Target sequence, a DUF302 domain-containing protein from Chitinophaga: MKTDKINTVIDQPFEQVLTAARKAIVNNGFLLLHEINPQAILASHQIVIGPIRQLLFFHPAYMQQLLQADPNAVIEVPLKLVLREVDDHSTAVTYSDPVLQLQDYSGLETLGSELSQRVTALLKELL

Starting sequence of the 91-residue minibinder: SEEEEAFKAYLDDMLDEFFANVFRFFGGGEPEDFPEEYEIAERLHPEFFDAFLEAFRNGEEFEDIFMSGFANIFMNPAFLALLARLERRNQ

Predicted structure:
């Protein structure tokens, strides 16, 4: 398990944080790949869970840098934000710090730092 | 099964939207604006669809299905060539 998880709580309702996260991802140079919403897929199984959304994002140019430096690092991508409703007015945000994700791979220190800076800028837009 | 058919419909919509976003982000337009590149995407769509579906059939968790599926897309040479074509046209 990675010890690089960062958790924070934003004093905003889930839908506001989700809308802001979509914009922040694109504003910071990432392609939003997909949002995983287990509720929509599992509704027929009668399992009731609160709002949660996993946003997958990356950019293919970073994939090219990663593959040129250390193809073993493919397992660390794409990047992911997890948004979870805590209550009616607050949302938990969880993600992995790219600098820590990539630090043990050969030649990826600069990429890890750049990705971490972009993710940090992204998260400032949600606060 | 009913669950598998729902997942197939979900996958088809997801991949349609993914490719549309690729055209918008890299090409600066809609898929219909780039007929040659759209044909490439149409040939890739069933390949990517089948890979996601196989992971679902193997009982993988949804997170793992999508994480590995997108990683595989980004390693696909024909997909990378599609991106390069779109970027050249958007210059």

The site on the target was largely hydrophobic. Its strands supplied Leu31, Leu33, His34, Ile36, Leu56, Phe58 and the charged Lys80, while helices and loops added Ile41, His59, Pro60, Met63, Leu67, Val74 and Pro78. The binder met this surface mainly through helices 1 and 3. All structures and binding effects described here were computed, and none was measured in an experiment. Each round made one or two swaps in the incumbent, the best binder up to that point, and was judged against it.

## Round 1: F66N and F74Y

Both swaps fell in binder helix 3, where Phe66 lay against target His34 and Ile36, and Phe74 sat among target Leu33, Phe58, Pro60 and Met63. Predicted binding worsened sharply, and the starting design was retained. The variant could not be placed reliably on the target. Added polarity at two nonpolar contacts was a plausible cause, though neither swap could be blamed individually.

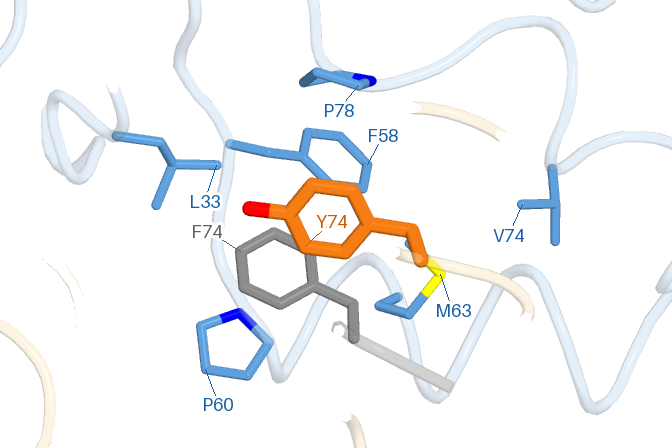
F74Y is shown near target Leu33, Phe58, Pro60 and Met63, with the old side chain gray, the new one orange and target residues blue. The close-ups each come from a single predicted structure, whose polar contacts are dashed; the discussion ignores those that don't recur across predictions.

## Round 2: F74L

Leucine replaced binder Phe74 in the pocket formed by target Leu33, Phe58, Pro60 and Met63. With F74L in place, modelled binding was far stronger, and the variant became the incumbent. Leucine kept the same partners. Elsewhere, binder Phe26 reached target Leu31 and binder Leu80 reached target Pro60, while binder Met75 lost target Val74. The smaller hydrophobic side chain may have let neighboring helices settle closer.

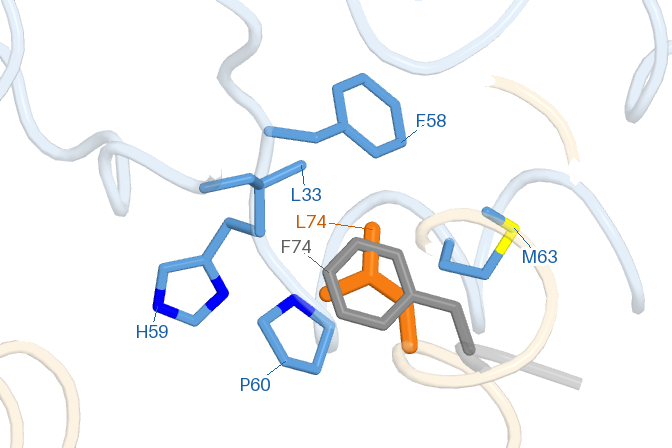
F74L is shown with target Leu33, Phe58, His59, Pro60 and Met63.

## Round 3: M67I

Binder Met67, in helix 3, rested on target Leu56 and Pro78. Predicted binding after M67I was worse than the incumbent's, so methionine stayed. Isoleucine touched the same residues, and binder Met75 regained target Val74, leaving the decline unexplained by contacts. Branching next to the backbone may have suited this helical position less than a flexible chain did.

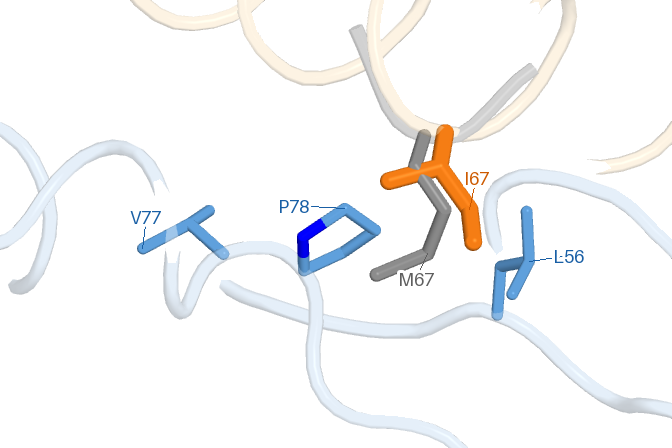
M67I is shown beside target Leu56, Val77 and Pro78.

## Round 4: F18R and L74V

Binder Phe18, in helix 1, touched target Leu33, which also lined the pocket around binder Leu74. When both swaps were made, the binder was predicted to bind far worse, and they were discarded. No dependable bound structure emerged. A charge on a hydrophobic patch, an underfilled pocket or both could have been responsible.

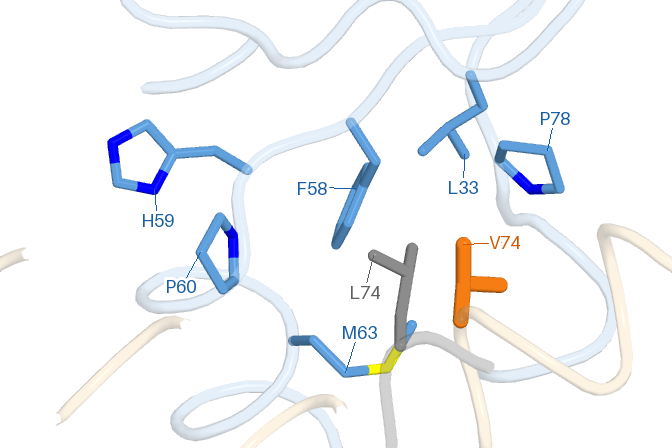
L74V is shown among target Leu33, Phe58, Pro60 and Met63.

## Round 5: E3R and L83V

Binder Glu3, in helix 1, only grazed target His45, while binder Leu83, in helix 4, leaned on target Pro60. The prediction flagged the pair as probably tighter than the incumbent, and both swaps were carried forward. Neither new residue held a steady contact with the target, so the contacts explained neither the gain nor which swap produced it.

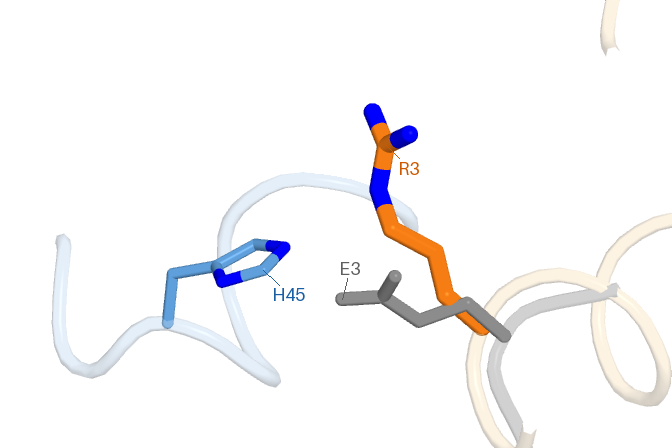
E3R is shown with target His45.

## Round 6: L74Q

Glutamine replaced binder Leu74 against target Leu33, Phe58, Pro60 and Met63. In the L74Q variant, computed binding was weaker, and leucine was kept. Glutamine preserved those contacts and added a hydrogen bond to the backbone of target His59. That bond probably did not repay the cost of removing an amide from water.

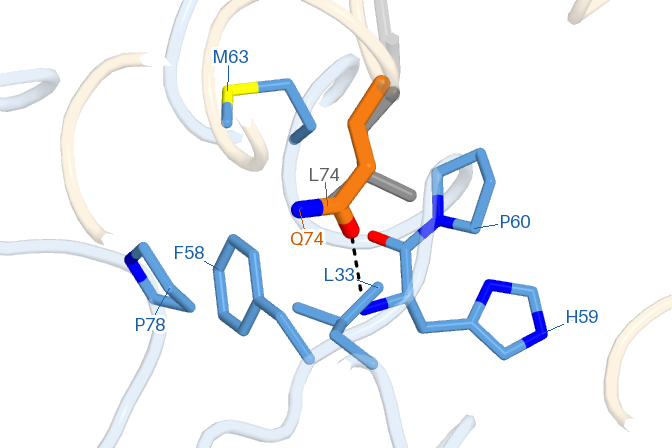
L74Q is shown with target Leu33, Phe58, His59, Pro60 and Met63.

## Round 7: F18P and A71L

Binder Phe18 contacted target Leu33, and binder Ala71, in helix 3, brushed target Met63, Val74, Val77 and Pro78. The predicted verdict was a large loss of binding, and the incumbent stood. No trustworthy pose was obtained. Proline could have disrupted helix 1, and leucine could have crowded a narrow gap, but these effects were not separated.

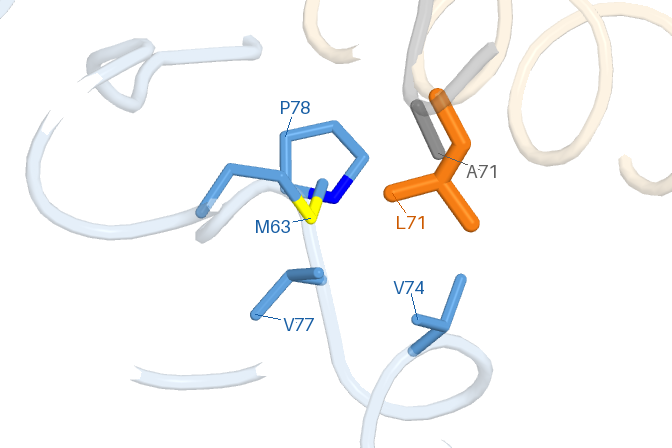
A71L is overlaid on the earlier design's pose, near target Met63, Val74, Val77 and Pro78.

## Round 8: Y10Q

Binder Tyr10, in helix 1, lay against target His34 and hydrogen-bonded to it. With Y10Q in place, expected binding was about the same, and the swap was not adopted. Glutamine made no lasting target contact, while binder Met75 picked up target Val74. The tyrosine's interactions apparently contributed little, or their loss was offset.

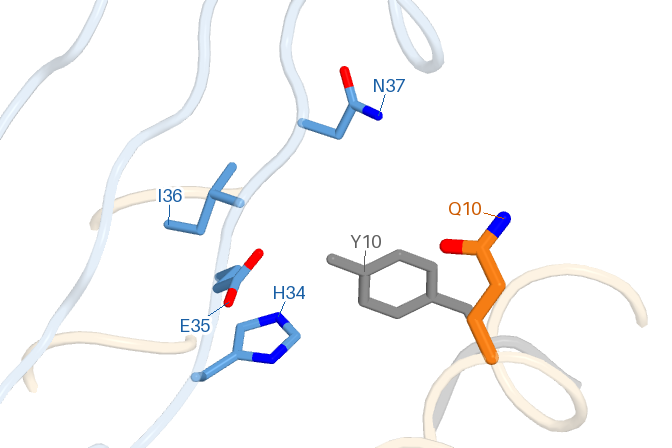
Y10Q is shown near target His34, Glu35, Ile36 and Asn37.

## Round 9: F66I

Binder Phe66 spanned target His34 and Ile36. Modelled binding after F66I was better than the incumbent's, and the swap was kept. Isoleucine retained only the Ile36 contact, but binder Phe62 now also reached that target residue, and binder Met75 met target Val74. A more compact hydrophobic side chain may have improved the seating of helix 3.

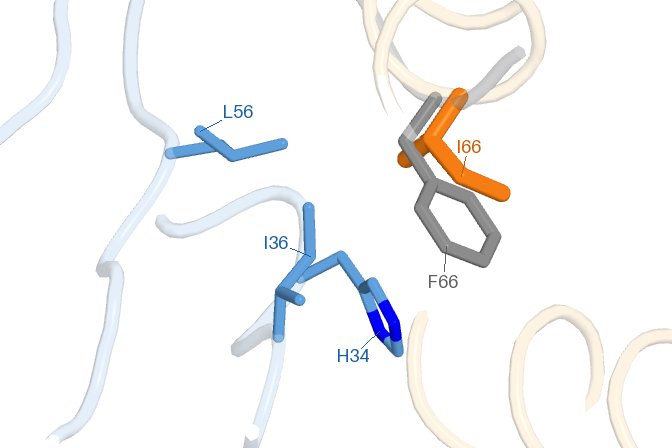
F66I is shown with target His34, Ile36 and Leu56.

## Round 10: R3E and V22A

In binder helix 1, Arg3 had no stable partner and Val22 rested on target Leu31. With both swaps made, the binder was expected to bind about equally well, and the incumbent remained. Glutamate found no steady partner either, and alanine only skimmed target Leu31. Unless the effects cancelled, both positions seemed tolerant, which hinted at L83V as the source of the round 5 gain without establishing it.

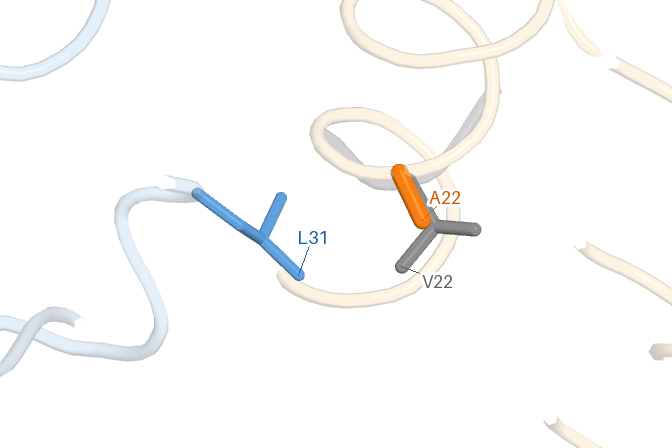
V22A is shown beside target Leu31.

## Round 11: E63D

Binder Glu63, in helix 3, formed a salt bridge with target Lys80. E63D was flagged as probably indistinguishable from the incumbent in predicted binding and was set aside. The shorter aspartate lost the bridge and made only glancing contact with target Ile36, Gln54 and Lys80, while binder Met67 gained contact with that lysine. The bridge therefore appeared dispensable.

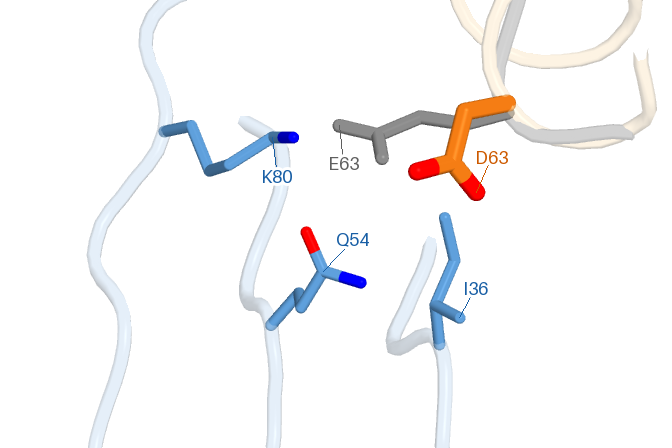
E63D is shown with target Ile36, Gln54 and Lys80.

## Round 12: D13E and R43E

Neither Asp13 in binder helix 1 nor Arg43 in binder helix 2 engaged the target consistently. In the double variant, computed binding was about as strong as in the incumbent, which was retained. The glutamates also lacked steady contacts, which probably explained why even a charge reversal mattered little.

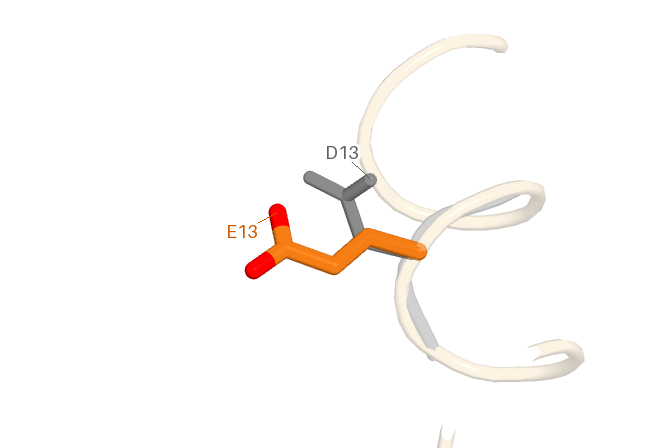
D13E is shown with no target residue close enough to be drawn.

## Round 13: V22A and M67E

Binder Val22 touched target Leu31, and binder Met67 touched target Leu56 and Pro78. Predicted binding held steady, and neither swap was taken up. Alanine again scarcely reached its partner, whereas glutamate kept both contacts and formed a salt bridge with target Lys80. Binder Glu63 also gained a hydrogen bond to target Gln54, and binder Ala71 settled against target Val77. Glutamate's flexible stem may have stood in for methionine, with the lysine compensating for its charge.

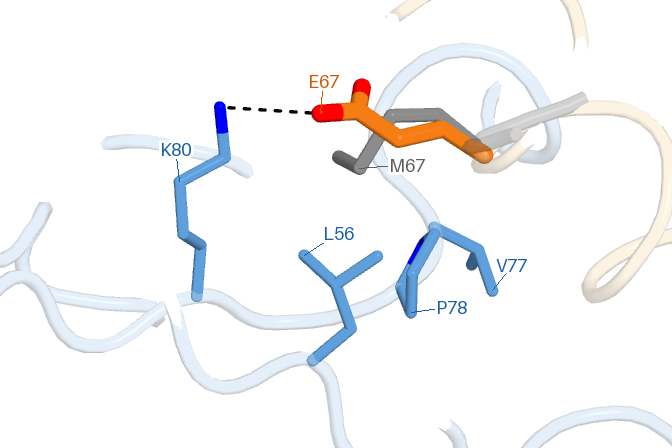
M67E is shown with target Leu56, Val77, Pro78 and Lys80.

## Round 14: Y10L and F79D

Binder Tyr10 engaged target His34, while binder Phe79, in helix 4, lightly touched target Pro60. With both swaps in place, predicted binding was far weaker, and they were dropped. The bound arrangement was too uncertain to interpret. Because Y10Q had been tolerated, suspicion fell on F79D, which may have disturbed the binder's own packing, but neither swap was tested alone.

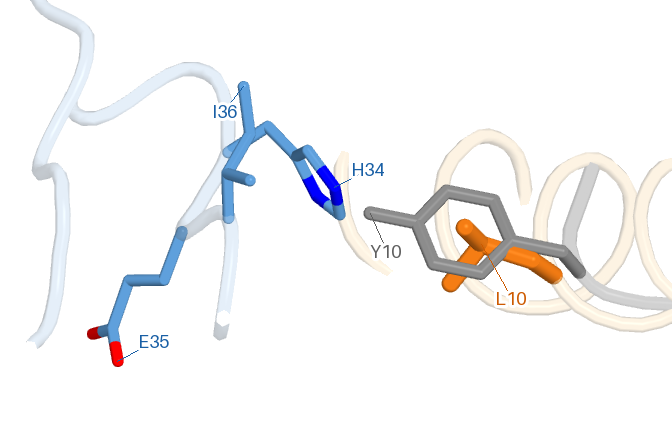
Y10L is overlaid on the earlier design's pose, near target His34, Glu35 and Ile36.

## Round 15: L74R

Arginine replaced binder Leu74 among target Leu33, Phe58, Pro60 and Met63. Computed binding after L74R was far worse than the incumbent's, and leucine stayed. No reliable complex was predicted. A long, charged side chain was probably incompatible with this hydrophobic pocket, consistent with the milder penalty for neutral glutamine.

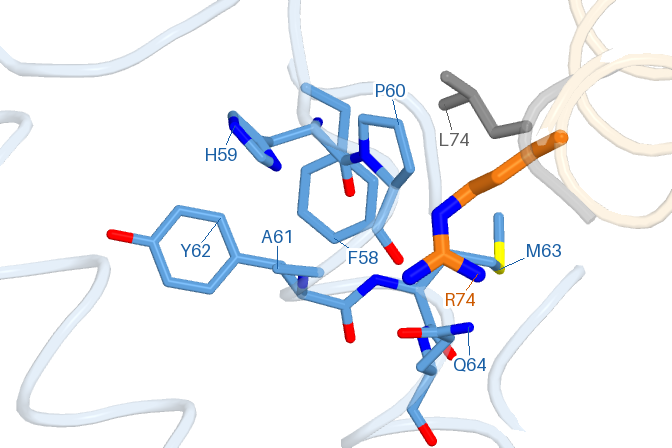
L74R is overlaid on the earlier design's pose, near target Phe58, His59, Pro60 and Met63.

## Round 16: M14Y

Binder Met14, in helix 1, lay against target His34. When M14Y was made, the binder was predicted to bind worse, and the swap was rejected. Tyrosine kept that contact, and binder Ile66 and Met67 gained target His34 and Lys80, respectively. However, binder Asn21 lost its hydrogen bond to the backbone of target Leu32, suggesting that the bulky ring shifted helix 1.

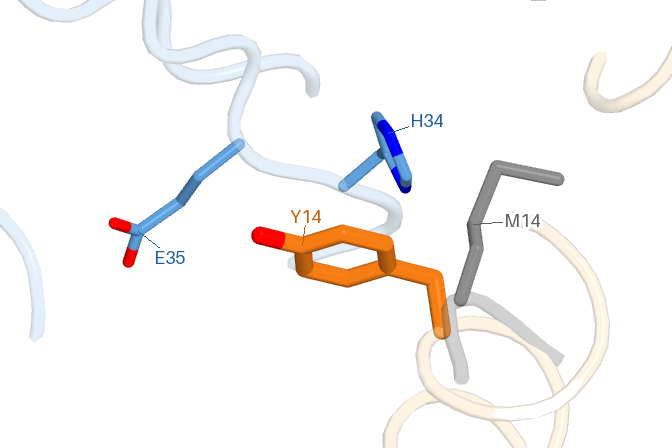
M14Y is shown beside target His34 and Glu35.

## Round 17: E63Y

Tyrosine replaced binder Glu63, the salt-bridge partner of target Lys80. The prediction marked E63Y as probably no tighter or looser than the incumbent, which stayed. Tyrosine lay against target Ile36 and Lys80 and hydrogen-bonded to the lysine. Together with E63D, this suggested a permissive position with no need for a negative charge.

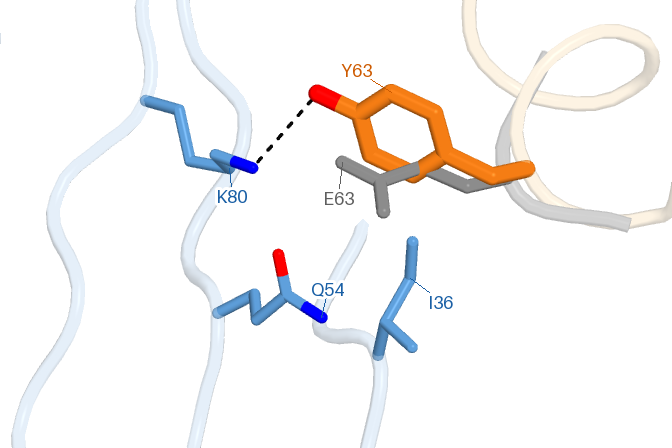
E63Y is shown with target Ile36, Gln54 and Lys80.

## Round 18: F18I

In the incumbent, binder Phe18 covered target Leu31 and Leu33. In the F18I variant, modelled binding was weaker, and phenylalanine was retained. Isoleucine reached both leucines, but binder Met75 lost target Val74. The broad ring probably covered this patch more fully than a smaller, branched side chain could.

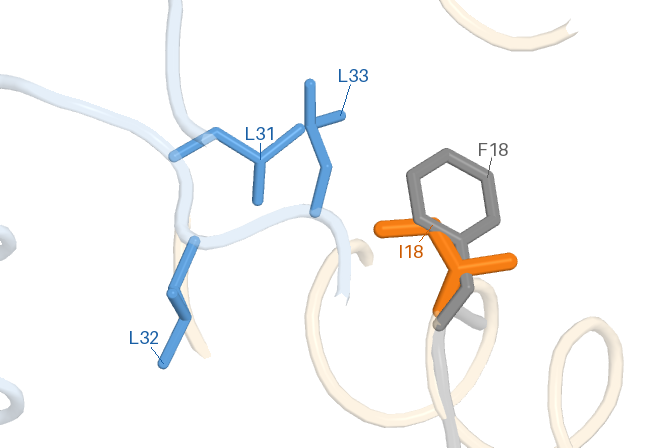
F18I is shown with target Leu31, Leu32 and Leu33.

## Best design and target preferences

The highest-ranked design was that of round 9, which carried E3R, F66I, F74L and L83V and was predicted to bind far better than the start.

Final binder sequence: SEREEAFKAYLDDMLDEFFANVFRFFGGGEPEDFPEEYEIAERLHPEFFDAFLEAFRNGEEFEDIIMSGFANILMNPAFLALVARLERRNQ

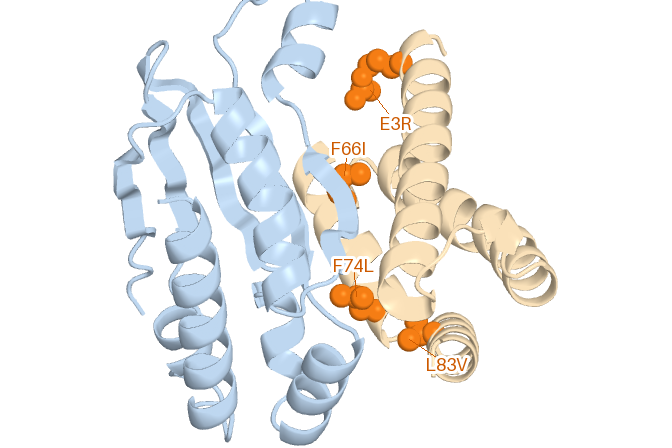
The final complex is shown with the target pale blue, the binder pale orange and the side chains that differ from the start as orange spheres.

The predictions favored a hydrophobic face on binder helices 1 and 3, with side chains sized to the site. The clearest preference was for leucine at binder position 74, facing target Leu33, Phe58, Pro60 and Met63. Isoleucine outranked phenylalanine at binder position 66, against target Ile36, but the order was reversed at position 18, over target Leu31 and Leu33. Flexible methionines suited binder positions 14 and 67, although glutamate was tolerated at 67 alongside V22A. Binder Phe25, Phe26, Phe62, Phe70, Met75 and Leu80 supplied further packing, and Asn21 a hydrogen bond to the target backbone, but none was varied.

Binder position 63 accepted different chemistries and position 10 accepted glutamine, so their polar contacts appeared optional. The predictions disfavored polar or charged side chains at binder position 74, isoleucine at 18 or 67, and tyrosine at 14. The pairs F66N/F74Y, F18R/L74V, F18P/A71L and Y10L/F79D were strongly disfavored, although the cost of each swap within them remained unresolved.